# Shaping a nanobody interface on zebrafish centromere protein M

A site where a helix lies beside a β-strand poses a mixed chemical problem: a binder must cover nonpolar side chains while finding partners for the polar groups it takes out of water. Here the site belongs to centromere protein M from Danio rerio, and the binder is a nanobody.

Target sequence: MALLSPYSKVPELNTATVLLVENEEELQNKLANAIVQHEKDFNVNVRLAKKLPLPVENKEARPRIDLIVFIVSLLSERSLQSAESSLSHLHSDCFLGKVCFLVTDARCGSHTQERLVSVRKLAASHHCPVICAEHRTADGVSAAALRLLNILQVSAGMTPMSTTALYLSTLTRCSLTSDLQEDYLQ

Starting nanobody: QLQLVESGGGLVQAGGSLRLSCTASGSTNDMGWFRQGPGKEREFVASIDWSGTDTYYADSVKGRFTISRDNAKNTLYLQMNSLKSEDTAVYYCAAVVVLNGREISRHWGKGTRVTVSS

Predicted complex (target, then binder):
Amino acid sequence: MALLSPYSKVPELNTATVLLVENEEELQNKLANAIVQHEKDFNVNVRLAKKLPLPVENKEARPRIDLIVFIVSLLSERSLQSAESSLSHLHSDCFLGKVCFLVTDARCGSHTQERLVSVRKLAASHHCPVICAEHRTADGVSAAALRLLNILQVSAGMTPMSTTALYLSTLTRCSLTSDLQEDYLQ
Amino acid sequence: QLQLVESGGGLVQAGGSLRLSCTASGSTNDMGWFRQGPGKEREFVASIDWSGTDTYYADSVKGRFTISRDNAKNTLYLQMNSLKSEDTAVYYCAAVVVLNGREISRHWGKGTRVTVSS
Repeated sequence: MALLSPYSKVPELNTATVLLVENEEELQNKLANAIVQHEKDFNVNVRLAKKLPLPVENKEARPRIDLIVFIVSLLSERSLQSAESSLSHLHSDCFLGKVCFLVTDARCGSHTQERLVSVRKLAASHHCPVICAEHRTADGVSAAALRLLNILQVSAGMTPMSTTALYLSTLTRCSLTSDLQEDYLQ
Repeated sequence: QLQLVESGGGLVQAGGSLRLSCTASGSTNDMGWFRQGPGKEREFVASIDWSGTDTYYADSVKGRFTISRDNAKNTLYLQMNSLKSEDTAVYYCAAVVVLNGREISRHWGKGTRVTVSS
């Protein structure tokens, strides 16, 4: 079985790994650079893939993955189809807070609303948050990176120890799965 | 394992200058400087791309600090002029490493302390 598991290796101290999966491979590098440039409290490794399953690799070289981000362009049905196909290669444990969707082009093209509904349904069926991003500006890429870093901090277990901080993280996560993000992009 | 070693920190009077160095144990992509003042969060200071051509500065240091690199020596520099008490901080070197075009990470040095006396 070639399922990607979030717990296949012991975590490194103060280090988290995010896997960006994007069929088009258009945003990955800009987003990876923004993620590593904005993080200042822990080490971040960003890995890039076009789709799952990952390319041929030996088992000992496979890194621990703390967050998997599916980047979906709403201008492309193939982008969504690729993400749907890739989800079937994930171990069920990944859906306990280690997967999210980042959608682009929500206000572009004639079919974006239909595809956004499809992405939201797919994410909801796996209890995964959906983030909408403006990727054509540096500010938009930075905002997406900062949002992903907040999610990564939680998914990697690097949250503050206080009960209040844990409670706030839970409330933020619940809000992130709502349709509110889509509304402010329109 | 990439290692980054900063040097050149110290005590200096306001209006003075210091030059920080950071030596990397191997090849790096983009590099930069960050700092953390007393009781403050770590903040960006300056960065320079892999070729040494494109530089970026925080507004608070623009015109006073100059970042540069010597790739033959795997060394990053920060020339700090017209120093102010607000520049007092531990300065950290950071380097981006890109492996096989698919794995991007940033590595940190342990820092060098700069104290600017009034």

All structures and changes in binding come from computation, not measurement. Numbering is sequential along each chain rather than by an antibody scheme. Each round mutates the template, the best binder so far.

## 1. W50->R + E103->D

The starting nanobody has no reliable placement on the target, so neither W50 nor E103 has assignable contacts. The mutant is predicted to bind about as well. Its placement is also uncertain, and the template stays.

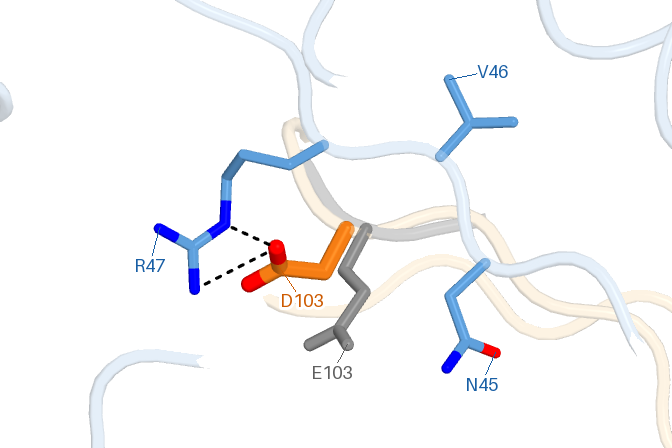
E103->D is shown near target N45, V46 and R47, with the old side chain gray, the new one orange and target residues blue. Here and below, any dashes link polar atoms that lie close in one sampled model; a bond that most other predictions lack is treated as absent in the text.

## 2. W50->R + T53->S

W50->R now accompanies removal of a methyl group from T53, which also has no known partner. The predicted effect is positive, and the mutant becomes the template. Neither R50 nor S53 touches the target consistently, so contacts do not explain the gain.

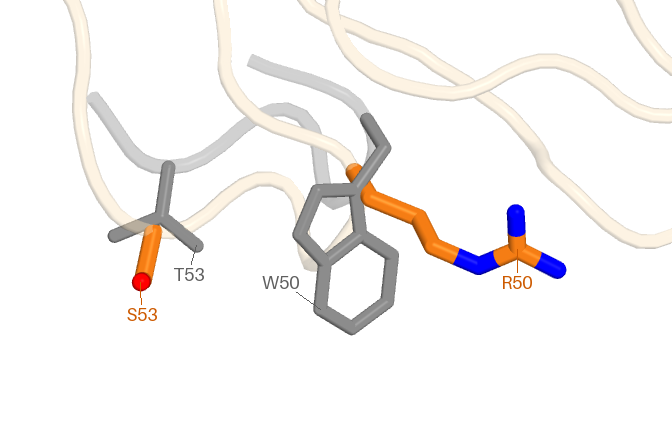
W50->R + T53->S is shown, with no target residue near enough to draw.

## 3. E103->D

Binder E103 lies against target R47 and forms a salt bridge with it. Shortening it by one methylene is predicted to strengthen binding, and the mutation is kept.

D103 preserves both interactions. Binder R102 gains contact with target R47 and a salt bridge to target E57, while binder S105 eases away from target N45. The shorter acid may seat the surrounding segment better.

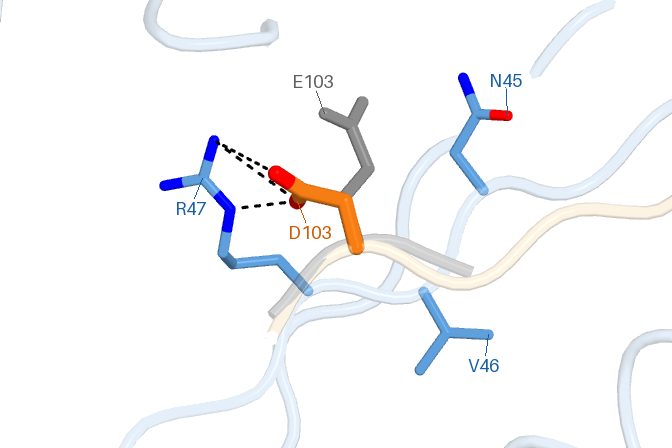
E103->D is shown beside target N45, V46 and R47.

## 4. V96->Q + I104->H

Binder V96 rests on target V36. Binder I104 covers target A32, V36 and L48, and its backbone hydrogen-bonds to that of target V46. The pair is expected to reduce affinity sharply and is dropped.

No dependable binding mode remains. Both mutations bring polar groups to a nonpolar patch, a likely cost, though their shares cannot be separated.

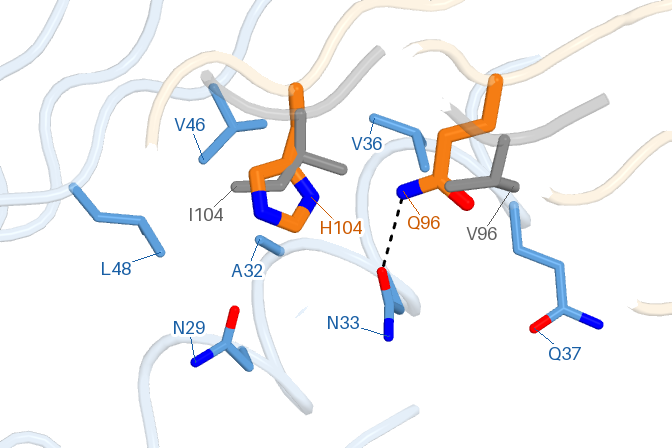
V96->Q + I104->H is shown with target residues including A32, V36, V46 and L48.

## 5. D103->E + R106->K

Binder D103 pairs with target R47. Binder R106 lies along target V36, Q37 and E39, hydrogen-bonds to their backbones and forms a salt bridge with E39. These mutations are expected to hurt, so the template stands.

E103 retains its salt bridge but approaches the like-charged target E60. K106 gains a backbone hydrogen bond with target V44, yet loses the Q37 contacts and the E39 salt bridge. Repulsion at 103 and loss of arginine's branched hydrogen-bond donor could both contribute.

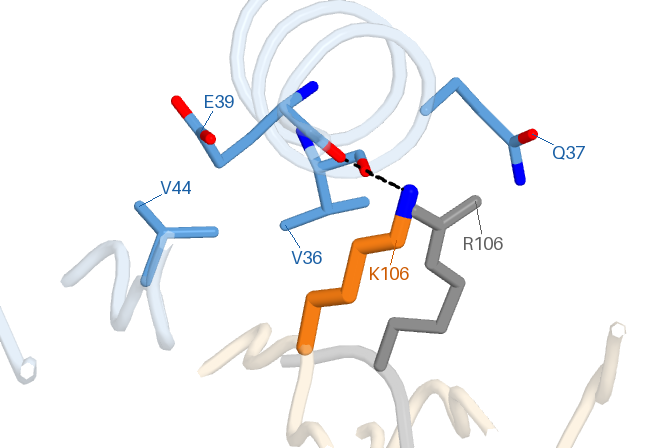
R106->K is shown with target V36, Q37, E39 and V44.

## 6. I104->D + S105->Y

Binder I104 covers the nonpolar patch, whereas S105 only grazes target V36, V44 and N45. The mutant is predicted to bind far worse and is discarded.

It cannot be placed reliably. Burying aspartate's charge is probably costly, and tyrosine may not fit at 105.

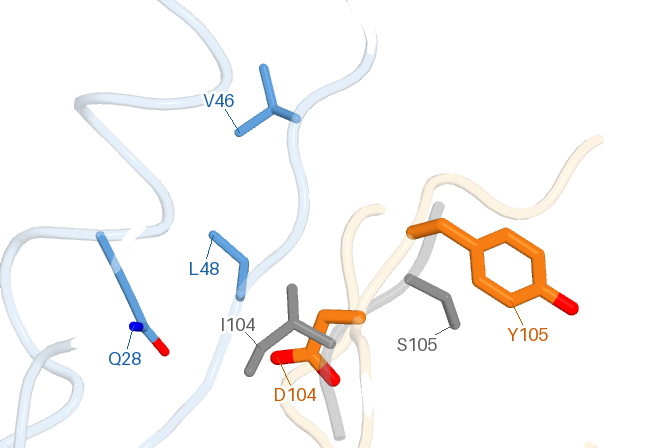
I104->D + S105->Y is shown near target Q28, V46 and L48, with the old binder overlaid on the new pose.

## 7. V96->W + D103->Y

Aromatic rings replace binder V96, which touches target V36, and binder D103, the partner of target R47. The predicted effect is strongly negative, and neither is kept.

The complex has no well-defined arrangement. Tryptophan may crowd the helix, while tyrosine cannot supply the salt bridge.

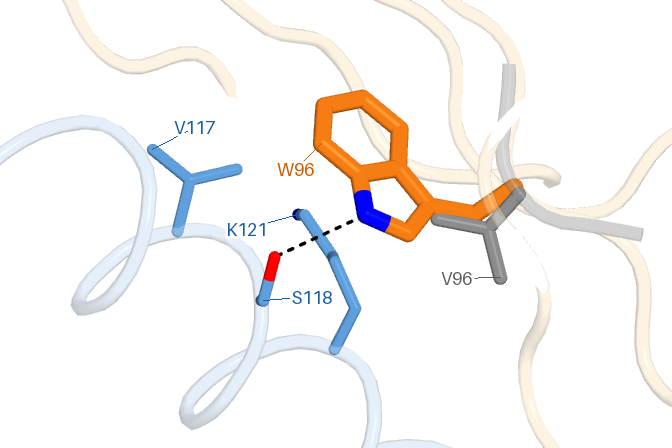
V96->W is shown near target V117, S118 and K121, with the old binder overlaid on the new pose.

## 8. R102->E + R106->N

Binder R102 pairs its backbone with target L48 and bridges to target E57, but sits against the like-charged target R47. Binder R106 holds target V36, Q37 and E39. Predicted binding is essentially unchanged, and the template stays.

The nanobody docks differently, however. E102 forms a backbone hydrogen bond with target T137, and N106 hydrogen-bonds to target E26, N29 and K30. The tie therefore says little about either arginine's role in the template.

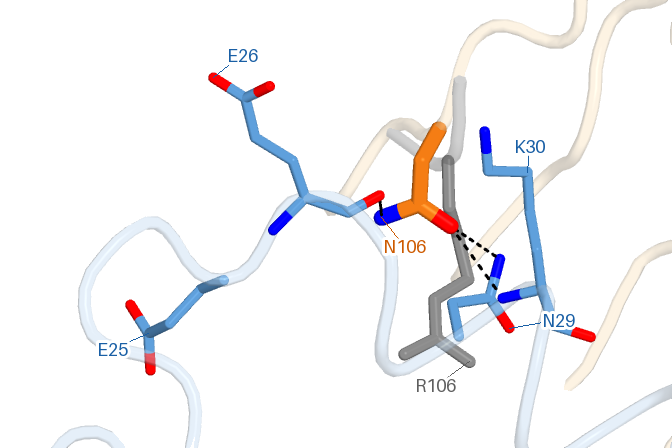
R106->N is shown near target E25, E26, N29 and K30, with the old binder overlaid on the new pose.

## 9. D54->S + I104->Y

Binder D54 has no lasting partner on the target, while I104 covers target A32, V36 and L48. The pair is expected to enhance affinity and enters the template.

Y104 keeps the contacts with A32 and L48 and the backbone bond to target V46. It gives up V36 but reaches target N29 and N33, hydrogen-bonding to N29. Binder V96 also gains contact with target Q37. A ring tipped with a hydroxyl plausibly suits this nonpolar patch with its polar rim, although S54, still without a regular partner, may contribute indirectly.

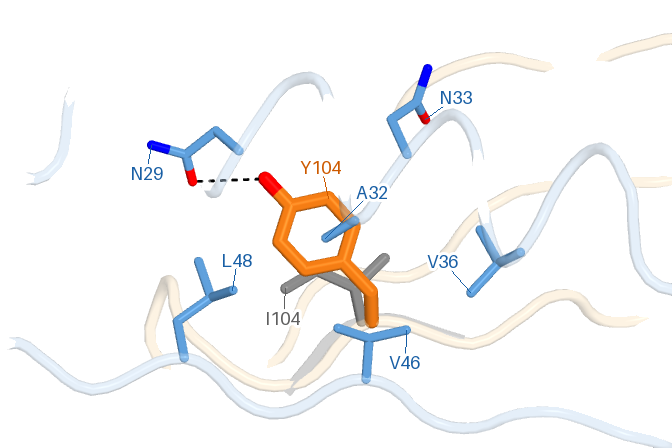
I104->Y is shown among target N29, A32, N33, V36, V46 and L48.

## 10. D30->M

Binder D30 hydrogen-bonds to target N33 and Q37. Methionine is predicted to weaken binding greatly, so aspartate stays.

M30 touches both residues without hydrogen-bonding to either. Binder N29 and S47 pick up bonds to them, apparently without compensating. These target amides seem to favor a good acceptor at binder position 30.

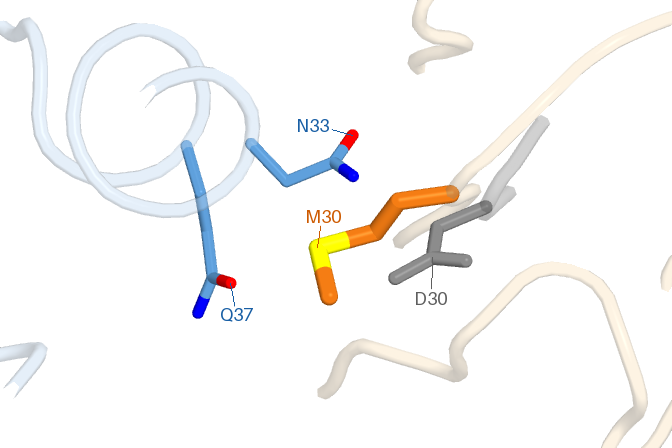
D30->M is shown beside target N33 and Q37.

## 11. D103->E + Y104->I

Two reversions replace binder D103, paired with target R47, and binder Y104, which spans target N29, A32, N33 and L48. They are expected to hurt badly and are rejected.

The placement becomes uncertain. Losing the shorter acid and tyrosine's reach may matter, but E103 and I104 allowed a defined complex after round 2, so contacts do not fully explain the drop.

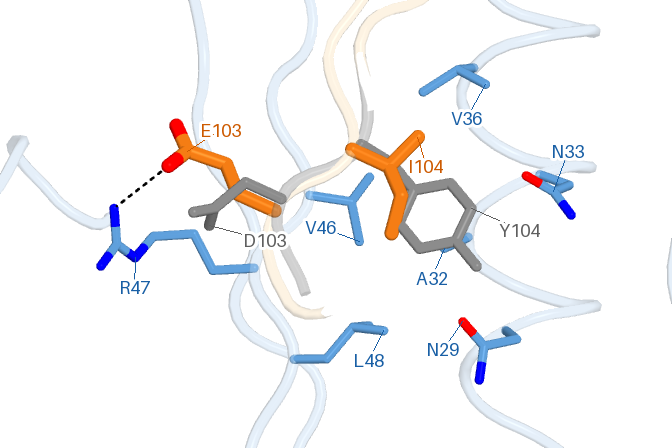
D103->E + Y104->I is shown with target residues including N29, A32, N33, R47 and L48.

## 12. R102->Y + D103->E

Binder R102 shares a backbone hydrogen bond with target L48, next to the salt bridge from binder D103 to target R47. The mutant is predicted to bind worse and is set aside.

Both interactions survive, both new side chains lean on R47, and Y102 hydrogen-bonds to target N58. These contacts do not account for the loss, though round 3 suggests a cost from the longer acid.

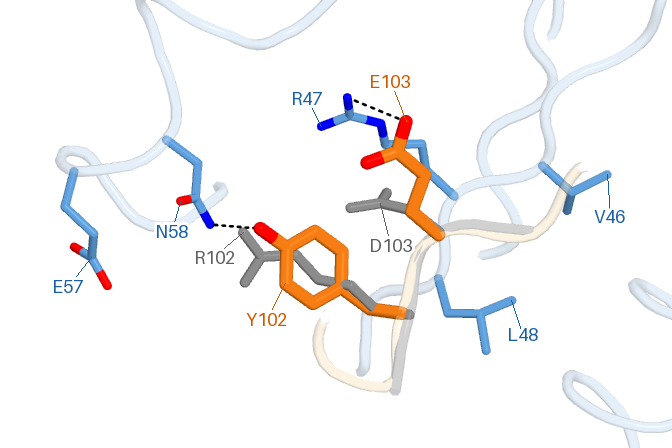
R102->Y + D103->E is shown with target V46, R47, L48, E57 and N58.

## 13. R106->N

Binder R106 engages the backbones of target V36, Q37 and E39, plus the charge of E39. The predicted effect of asparagine is negative, leaving the template unchanged.

N106 still touches V36 and Q37, but hydrogen-bonds only to V36 and makes no salt bridge. In this binding mode, a short neutral amide probably lacks the necessary reach and charge.

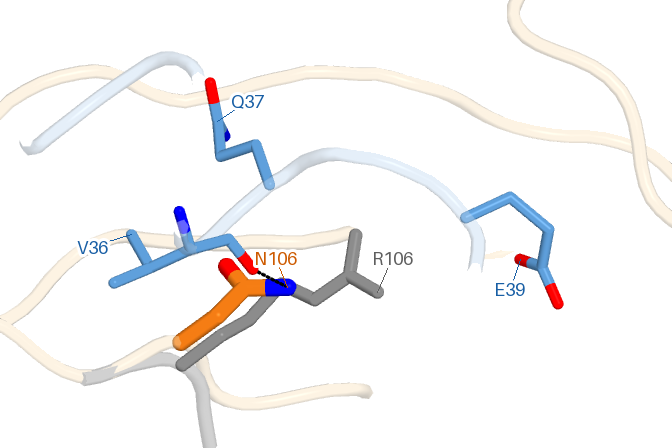
R106->N is shown beside target V36, Q37 and E39.

## 14. R102->V + S105->M

Binder R102 pairs with the backbone of target L48, and binder S105 brushes target V36, V44 and N45. The mutations are predicted to weaken binding and are not kept.

V102 retains the backbone bond and touches target R47, while M105 adds little contact. Hydrogen bonds from binder D30 to target Q37 and from binder Y104 to target N29 disappear, suggesting a poorer fit against the helix.

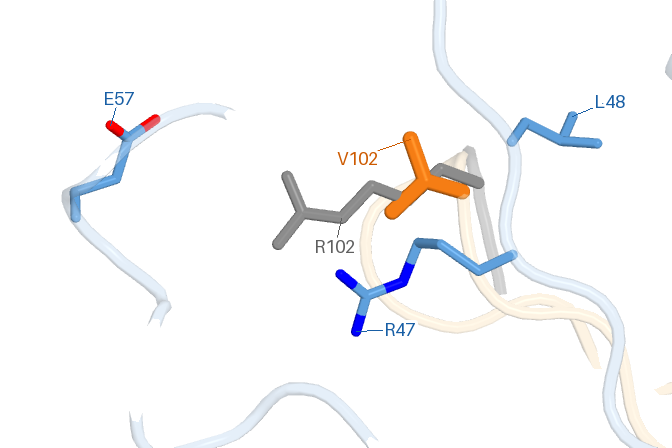
R102->V is shown with target R47, L48 and E57.

## 15. G101->H + S105->Q

Binder G101 lightly touches target N29 and L48, and S105 skims target V36, V44 and N45. Enlarging both is expected to reduce affinity greatly, so the template stands.

No trustworthy placement emerges. The loop may need glycine's flexibility, or either position may lack room.

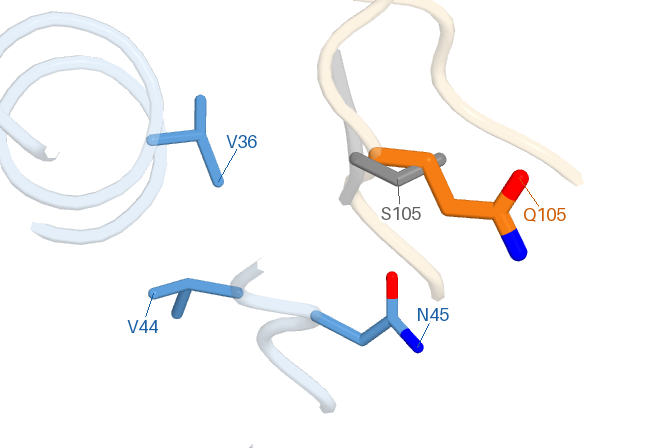
S105->Q is shown near target V36, V44 and N45.

## The resulting design

The best design is the template from round 9, carrying W50->R + T53->S + D54->S + E103->D + I104->Y. It is predicted to bind far better than the start, with moderate confidence in its modelled interface.

Final nanobody: QLQLVESGGGLVQAGGSLRLSCTASGSTNDMGWFRQGPGKEREFVASIDRSGSSTYYADSVKGRFTISRDNAKNTLYLQMNSLKSEDTAVYYCAAVVVLNGRDYSRHWGKGTRVTVSS

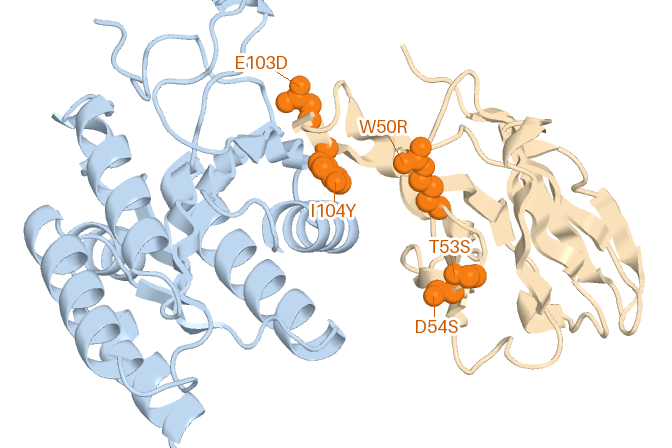
The whole final complex is shown with the target pale blue, the binder pale orange and side chains that differ from the start as orange spheres.

The predictions favor a binder whose backbone at 102 and 104 pairs with the target strand at L48 and V46. Along that segment, they favor a short acid at 103 for target R47, tyrosine at 104 for the nonpolar patch and its amide rim, and arginine at 106 for target E39 and the nearby backbone. Against the helix, they favor aspartate at 30 to hydrogen-bond with target N33 and Q37, and a compact nonpolar residue at 96 for target V36.

Single mutations argue against methionine at 30, glutamate at 103 and asparagine at 106. Less certainly, paired mutations argue against charge or histidine at 104, polar or bulky groups at 96, and larger side chains at 101 and 105.